# Reading the interface of a neurophysin 2 minibinder

The target is neurophysin 2 from the domestic goose, Anser anser anser, a member of a family of peptide hormone carriers. The site of interest combines short strands and loops, which offer backbone groups and acidic side chains, with a helical stretch rich in leucine and alanine.

Target sequence: ALADTALRQCLPCGPGNRGRCFGPGICCGVELGGCYVGTAETRRCAEEDYLPSPCQPGGQPCGSGGRCAADGVCCSADTCAADASCLEEGSERAEEAAEKNLTVLDGSAGDLLLRLMQLAGRQQGRQPGLL

The binder is a helical miniprotein of 94 residues.

Starting sequence: PSEEESHEKIAEEALKYLLSDSPKFKRYALEELLFALINLKKAGKLEEFREMLEMFLKKVEEEIKVSKKKKELKKIKKGVKKAIKEVEKLIKSQ

The two are predicted to dock like this:
Amino acid sequence: ALADTALRQCLPCGPGNRGRCFGPGICCGVELGGCYVGTAETRRCAEEDYLPSPCQPGGQPCGSGGRCAADGVCCSADTCAADASCLEEGSERAEEAAEKNLTVLDGSAGDLLLRLMQLAGRQQGRQPGLL
Amino acid sequence: PSEEESHEKIAEEALKYLLSDSPKFKRYALEELLFALINLKKAGKLEEFREMLEMFLKKVEEEIKVSKKKKELKKIKKGVKKAIKEVEKLIKSQ
């Protein structure tokens, strides 16, 4: 419960402050629809290194020392990974956002894989942005 | 389990979700591959990611033989082949 986490919430981040910092380069939120990793949207999260420690970004525990950061995504302070235990099956808002994102990105799964690799090319030394 | 068994499991899981009728699960599949790329590149293991994509491609080719979604799978196959070429370019530029 919330009382068990005497830690403050980690800093808000991302567009409209709709995300929470999970690490110095990681900003995630269900309302964001995913995670920003190593992009400009995570810049504020480096400030956590200078605040009274520690903070808790929220979410259920998952993976190796991480917490569910967005629908289907588990993040620790250093990395994010897809994690099926973080999928929020009962959330109509989360499903609606995912559908809109796929429509905007073209519904072809092959085209999305191509766009994945284009983003990876642009991230030669940086993490990719939100899908 | 070994790293190769984990990579094969990711490829199998990604294909399963990618063929879902749910845009949410299709997005999950792509995020699975994207985070694998990010994490393996950061660890200096792009060759392992290329191998994972090759496993994924093989599974796509096998699924084309039996699936009702052949048109969609052929588009996925084309995209994965392009992705493998791009990863090979990244590896050679090291």

All structures and effects here come from computational prediction, and none has been measured. Each step mutates the reference, meaning the best design so far, and is judged against it. Mutations always belong to the binder, and target residues are marked as such.

## Step 1: K16I+F35I

K16, in helix 1, has no steady target contact, while F35, in helix 2, rests against target V73, C80 and A81. Is predicted binding preserved in the K16I+F35I variant?

Result: No, it is predicted to fall sharply, and the binder cannot be placed reliably. Isoleucine may be too small to replace the ring, although K16I could share the blame.

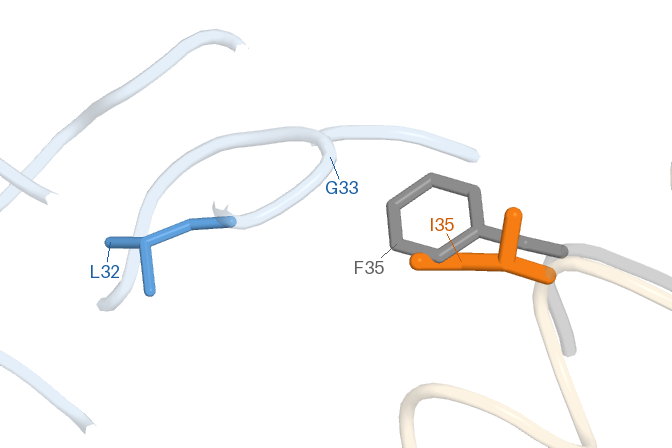
F35I with the old binder overlaid on the new pose, showing the old side chain in gray, the new one in orange and target L32 and G33 in blue. Only one of the repeated predictions is pictured each time, with dashes for its possible hydrogen bonds; the discussion ignores those that don't recur across predictions.

## Step 2: Y28F+K75R

Y28, in helix 2, lies against target G72, A82, D83, A84 and L87, hydrogen bonding to the backbone of D83 and A84. Binder K75, in helix 4, grazes target S108 and G110. Does Y28F+K75R make a better predicted binder?

Result: Yes, it does, and this variant becomes the reference. F28 keeps the packing without the hydrogen bonds, and R75 remains peripheral. These contacts do not explain the gain.

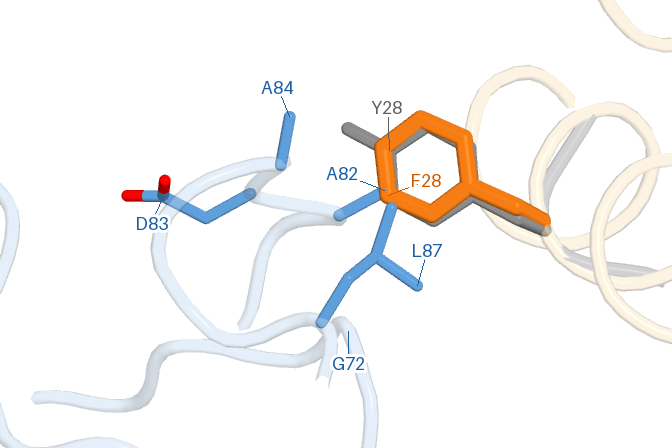
Y28F beside target G72, A82, D83, A84 and L87.

## Step 3: R75E+G79L

In helix 4, R75 brushes target S108 and G110, and binder G79 just reaches target G110. True or false: R75E+G79L would boost predicted affinity.

Result: False; computed affinity stays about level, and the reference stands. The pose shifts, E75 has no lasting contact, and L79 meets target R115 and L119. The added packing brings no net benefit.

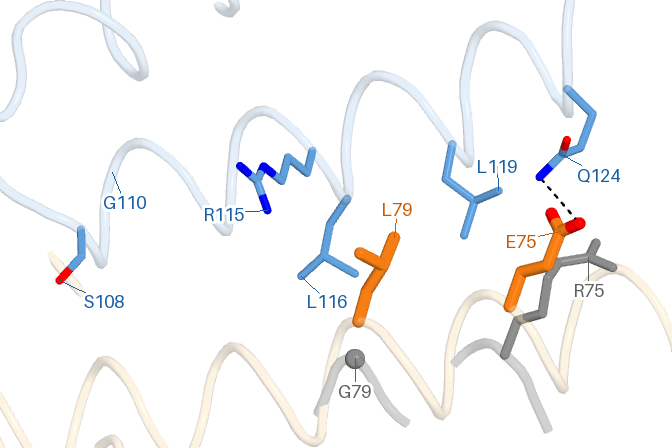
R75E+G79L with target S108, G110, R115, L116, L119 and Q124.

## Step 4: P23H+I76L

P23 opens helix 2 and has no steady partner in the reference, while I76, in helix 4, touches target A109. Does modelled binding survive P23H+I76L?

Result: No, the modelled loss is large, with no dependable pose. Proline may help define the start of its helix, or leucine may fit poorly at position 76; the two effects cannot be separated.

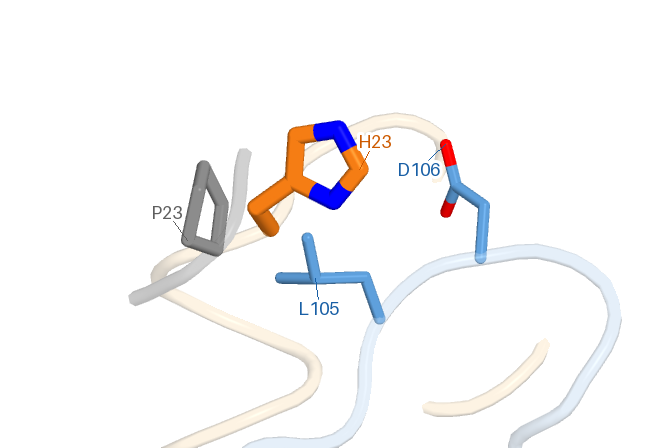
P23H with target L105 and D106, the old binder overlaid on the new pose.

## Step 5: L33K+V80I

L33 in helix 2 and V80 in helix 4 both contact target L113. Is L33K+V80I expected to improve the binder?

Result: No, it predicts as far worse and finds no convincing placement. Putting a charged lysine into a hydrophobic cluster is a likely cause, though the larger I80 could also crowd it.

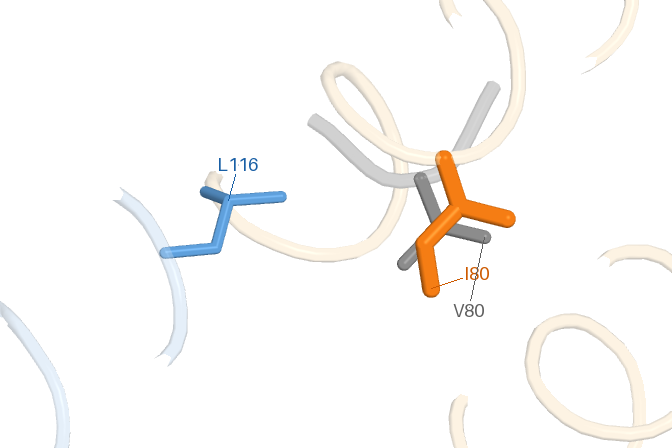
V80I with target L116, the old binder overlaid on the new pose.

## Step 6: E31I+I76Q

E31, in helix 2, skims target D71, V73, A82 and L131, and binder I76 sits against target A109. True or false: E31I+I76Q would raise computed affinity.

Result: False; the prediction is about the same, so neither mutation is kept. In a shifted pose, I31 packs against target A82, and Q76 hydrogen bonds to the backbone of target A109 and G110. Binder K24 loses its salt bridge to target D71, perhaps offsetting those gains.

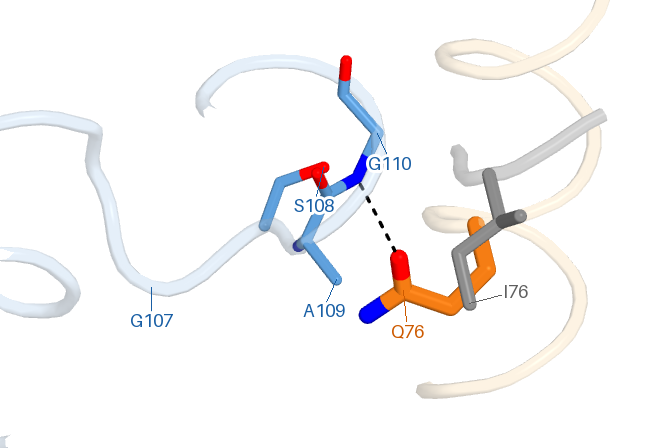
I76Q beside target G107, S108, A109 and G110.

## Step 7: F28Y

F28 nestles among target G72, A82, D83, A84 and L87. Is predicted binding preserved when F28Y restores the hydroxyl?

Result: No, it is predicted to weaken. Y28 adds a hydrogen bond to the backbone of target A84, but the pose shifts and binder N39 loses its packing against target T79. In this background, the bond may not repay the cost of accommodating a polar group.

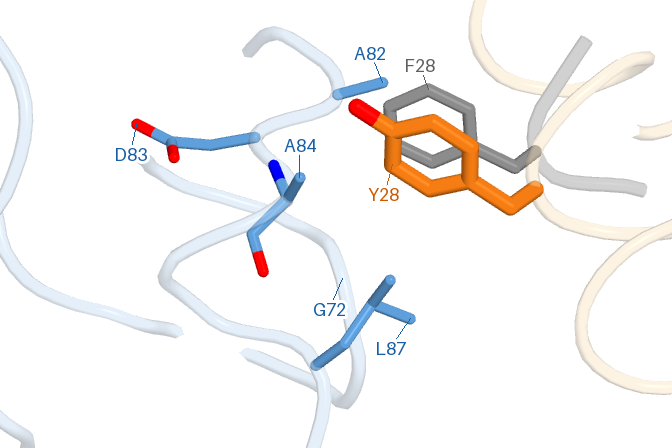
F28Y among target G72, A82, D83, A84 and L87.

## Step 8: L18A+R75E

L18 reaches from helix 1 to target A109, while R75 lightly touches target S108 and G110. Does L18A+R75E give a better modelled binder?

Result: No, a far worse one, with no trustworthy pose. Since R75E is tolerated alongside G79L in step 3, suspicion falls on L18A, which may remove support from both the interface and the binder's core.

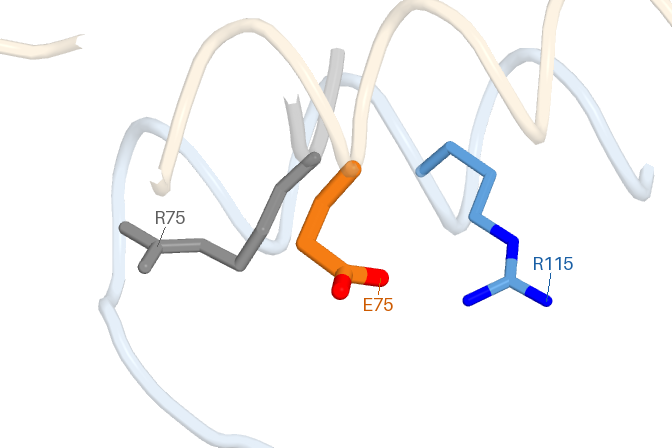
R75E with target R115, the old binder overlaid on the new pose.

## Step 9: F28Y+E31N

F28 covers target G72, A82, D83, A84 and L87. One helical turn away, binder E31 has only glancing contact with target D71, V73, A82 and L131. True or false: F28Y+E31N would boost predicted affinity.

Result: True, predicted affinity rises, and both mutations enter the reference. Y28 bonds to the backbone of target A84, and binder R27 gains contacts with target A98 and L131. Only E31N distinguishes this variant from that of step 7, so it earns the credit. Asparagine may relieve repulsion from target D71 while keeping the position polar.

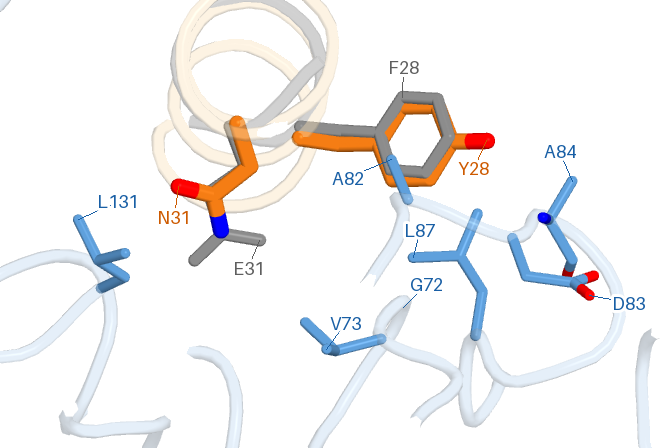
F28Y+E31N with target G72, V73, A82, D83, A84, L87 and L131.

## Step 10: L37M

L37, in helix 2, leans on target A120. Is computed binding maintained with L37M?

Result: Probably not; the prediction points to a loss, with some doubt. M37 meets target A109 and G110 in a shifted pose, and binder R27 loses its bonds to the backbone of target G33 and L131. Branched leucine may hold the helix in register better than flexible methionine.

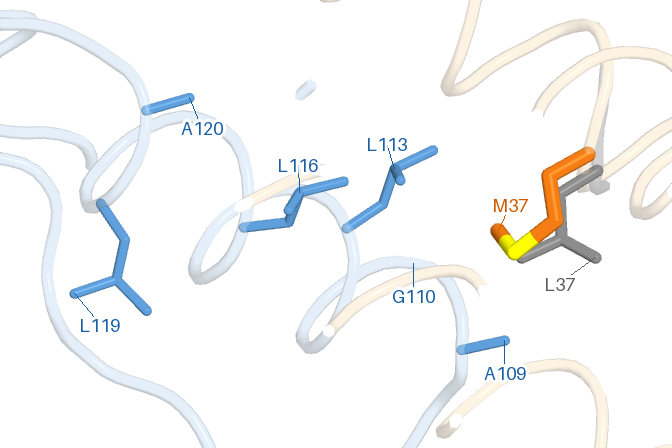
L37M with target A109, G110, L113, L116, L119 and A120.

## Step 11: R27I+K82Y

R27, in helix 2, hydrogen bonds to the backbone of target G33 and L131 and lies against target A98. K82, in helix 4, has no regular partner. Does R27I+K82Y improve predicted binding?

Result: No, the prediction worsens. The binder shifts, with I27 touching target A98, N101 and R126, and Y82 touching target R115. Isoleucine cannot supply arginine's side-chain hydrogen bonds, a plausible cause, although K82Y may contribute.

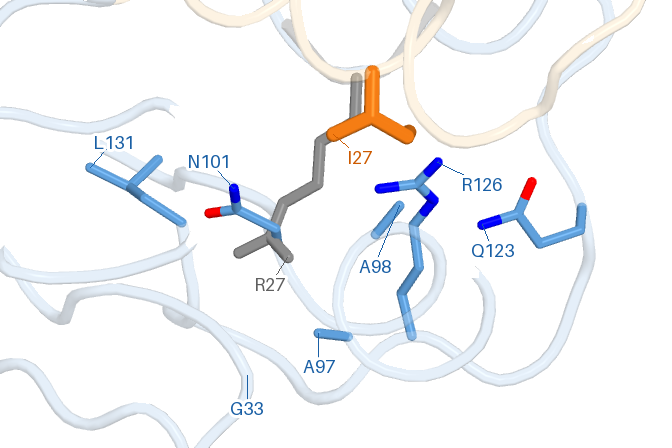
R27I with target G33, A97, A98, N101, Q123, R126 and L131.

## Step 12: K41G+G79M

K41, late in helix 2, only grazes target A120, and G79 has no consistent contact. True or false: K41G+G79M would increase modelled affinity.

Result: False; modelled affinity drops steeply, and no reliable pose emerges. The sparse original contacts do not explain this. Glycine may destabilize helix 2, or methionine may need more room than is available.

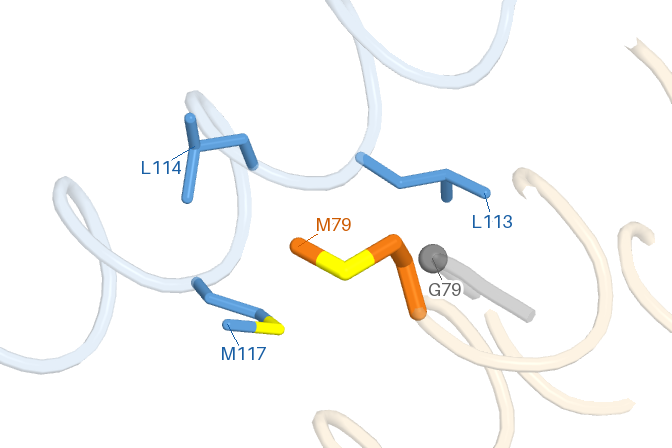
G79M with target L113, L114 and M117, the old binder overlaid on the new pose.

## Step 13: K24R

K24, early in helix 2, forms a salt bridge with target D71, bonds to the backbone of target E88 and touches target E95. Is predicted binding preserved in the K24R variant?

Result: Preserved and improved in the prediction, so K24R joins the reference. R24 retains those interactions and adds packing against target D71 and A94, while binder K26 gains contact with target L102. Arginine's broad, flat charged group probably fills this acidic region better.

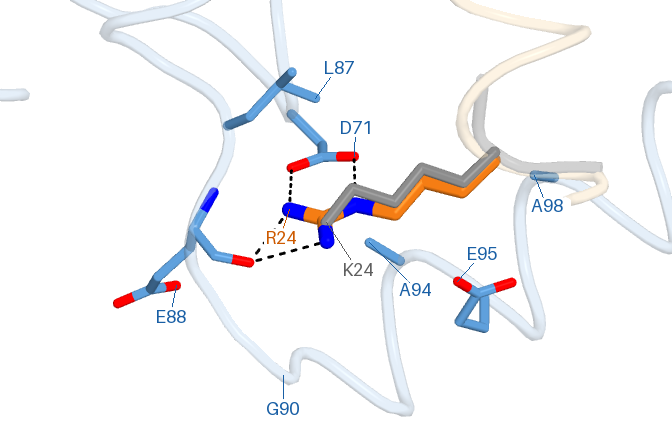
K24R with target D71, L87, E88, G90, A94, E95 and A98.

## Step 14: F35Y+G79L

F35 is seated against target V73, C80, A81 and L131, whereas binder G79 merely brushes target G110 and L113. Does F35Y+G79L make a better predicted binder?

Result: No, a worse one. The pose moves, with Y35 bonding to the backbone of target C35 and leaving target L131, and L79 meeting target D111 and L112. Because G79L is tolerated in step 3, the added hydroxyl in a nonpolar patch is the likelier problem, though it is not tested alone.

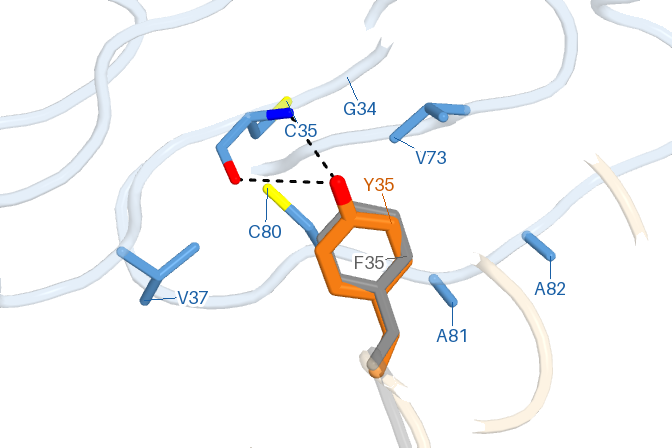
F35Y with target G34, C35, V37, V73, C80, A81 and A82.

## Step 15: R24K+E86K

R24 engages target D71, E88, A94 and E95, while E86, in helix 4, rests on target M117. True or false: R24K+E86K would strengthen computed binding.

Result: False; computed binding weakens. K24 keeps the salt bridge but not the packing against target A94, and K86 brings a positive charge close to target R122. Reversing step 13 and adding repulsion probably both cost something.

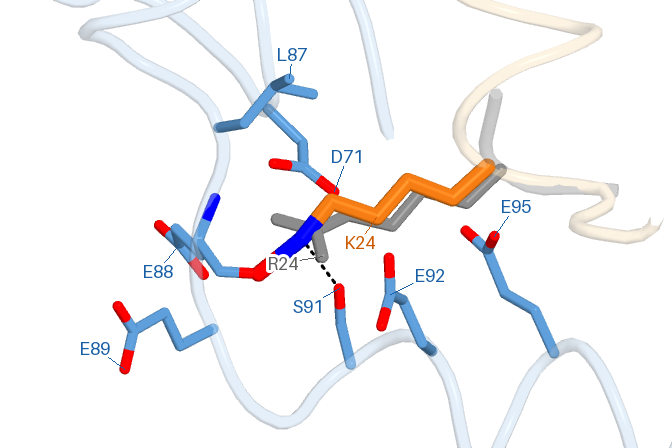
R24K with target D71, L87, E88, E89, S91, E92 and E95.

## Step 16: P23Y+R24M

P23 now contacts target A98 and E99, next to the salt bridge between binder R24 and target D71. Does predicted binding hold up with P23Y+R24M?

Result: No, the predicted loss is large. In a rearranged pose, Y23 reaches target A98, G121, Q124 and L131, and M24 touches target L87, E89 and L131. Losing the salt bridge probably matters, and replacing proline may compound it.

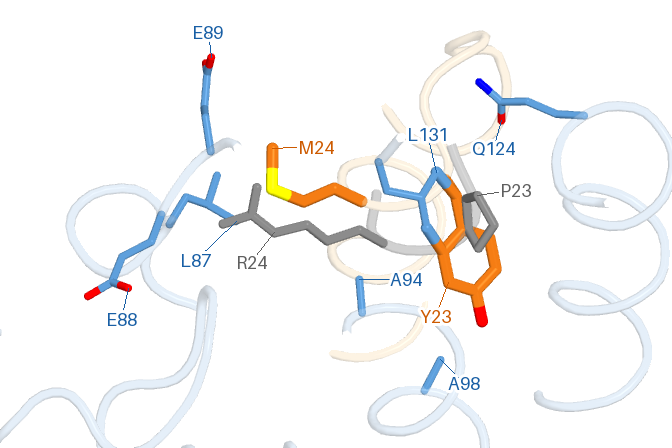
P23Y+R24M with target L87, E88, E89, A94, A98, Q124 and L131.

## Step 17: N31L+A83L

N31 lies at the fringe of target V73, A82 and L131, and binder A83, in helix 4, sits against target L113. Does N31L+A83L yield a better modelled binder?

Result: No, a worse one. L31 still makes only faint contacts, while L83 meets target L112, R115 and L116. The pose shifts, and binder R24 loses its bond to target E88. Extra bulk at either position may displace the binder.

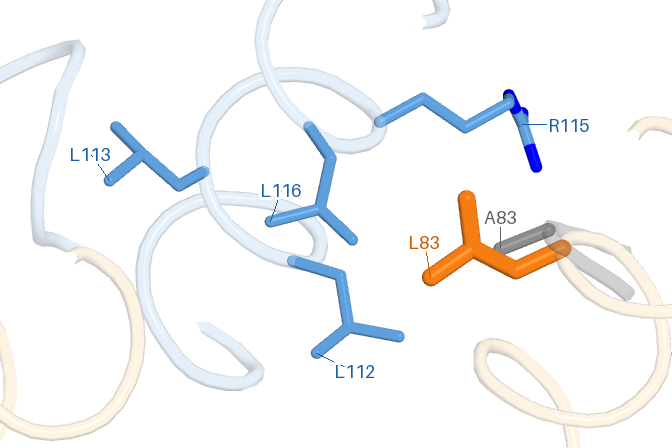
A83L with target L112, L113, R115 and L116.

## What the target wants from a binder

The best design is the reference from step 13. It differs from the start by K24R+E31N+K75R and is predicted to bind far better, with a confidently modelled interface.

Final sequence: PSEEESHEKIAEEALKYLLSDSPRFKRYALNELLFALINLKKAGKLEEFREMLEMFLKKVEEEIKVSKKKKELKRIKKGVKKAIKEVEKLIKSQ

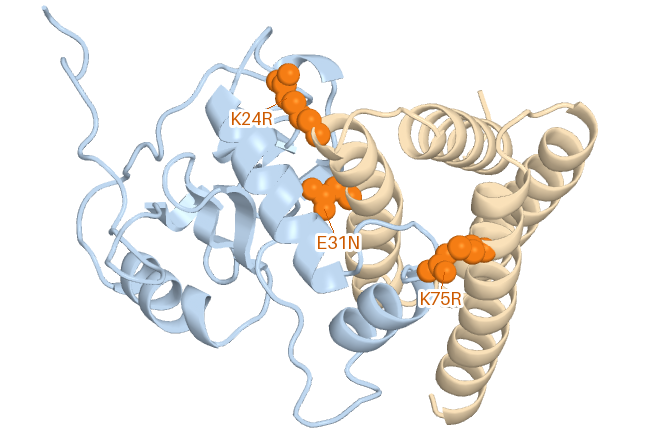
The final complex, with the target in pale blue, the binder in pale orange and the side chains of K24R+E31N+K75R as orange spheres.

The predictions favor an interface carried by helix 2. Near its start, they prefer arginine at position 24, paired with target D71, and support keeping R27 to bond with the target backbone. Further along, aromatic Y28 and F35 cover the patches around target A82 and V73. Phenylalanine outperforms tyrosine at position 28 when E31 is present, but is untested alongside N31. With Y28, small, neutral, polar asparagine suits position 31 better than glutamate.

The target's helical stretch is matched by nonpolar side chains: binder L30, L34 and L37, supported by L18, I76 and A83 from the neighboring helices. Binder N39, K41 and K42 add hydrogen bonds to the target backbone.

The cautions come mostly from paired mutations and are therefore less certain. The predictions discourage replacing binder P23 or F35, shrinking L18, charging position 33, putting glycine into helix 2 and placing a positive charge near target R122. They also favor keeping the binder seated as it is, since none of the variants that shift the pose improves on its reference, whatever new contacts it makes.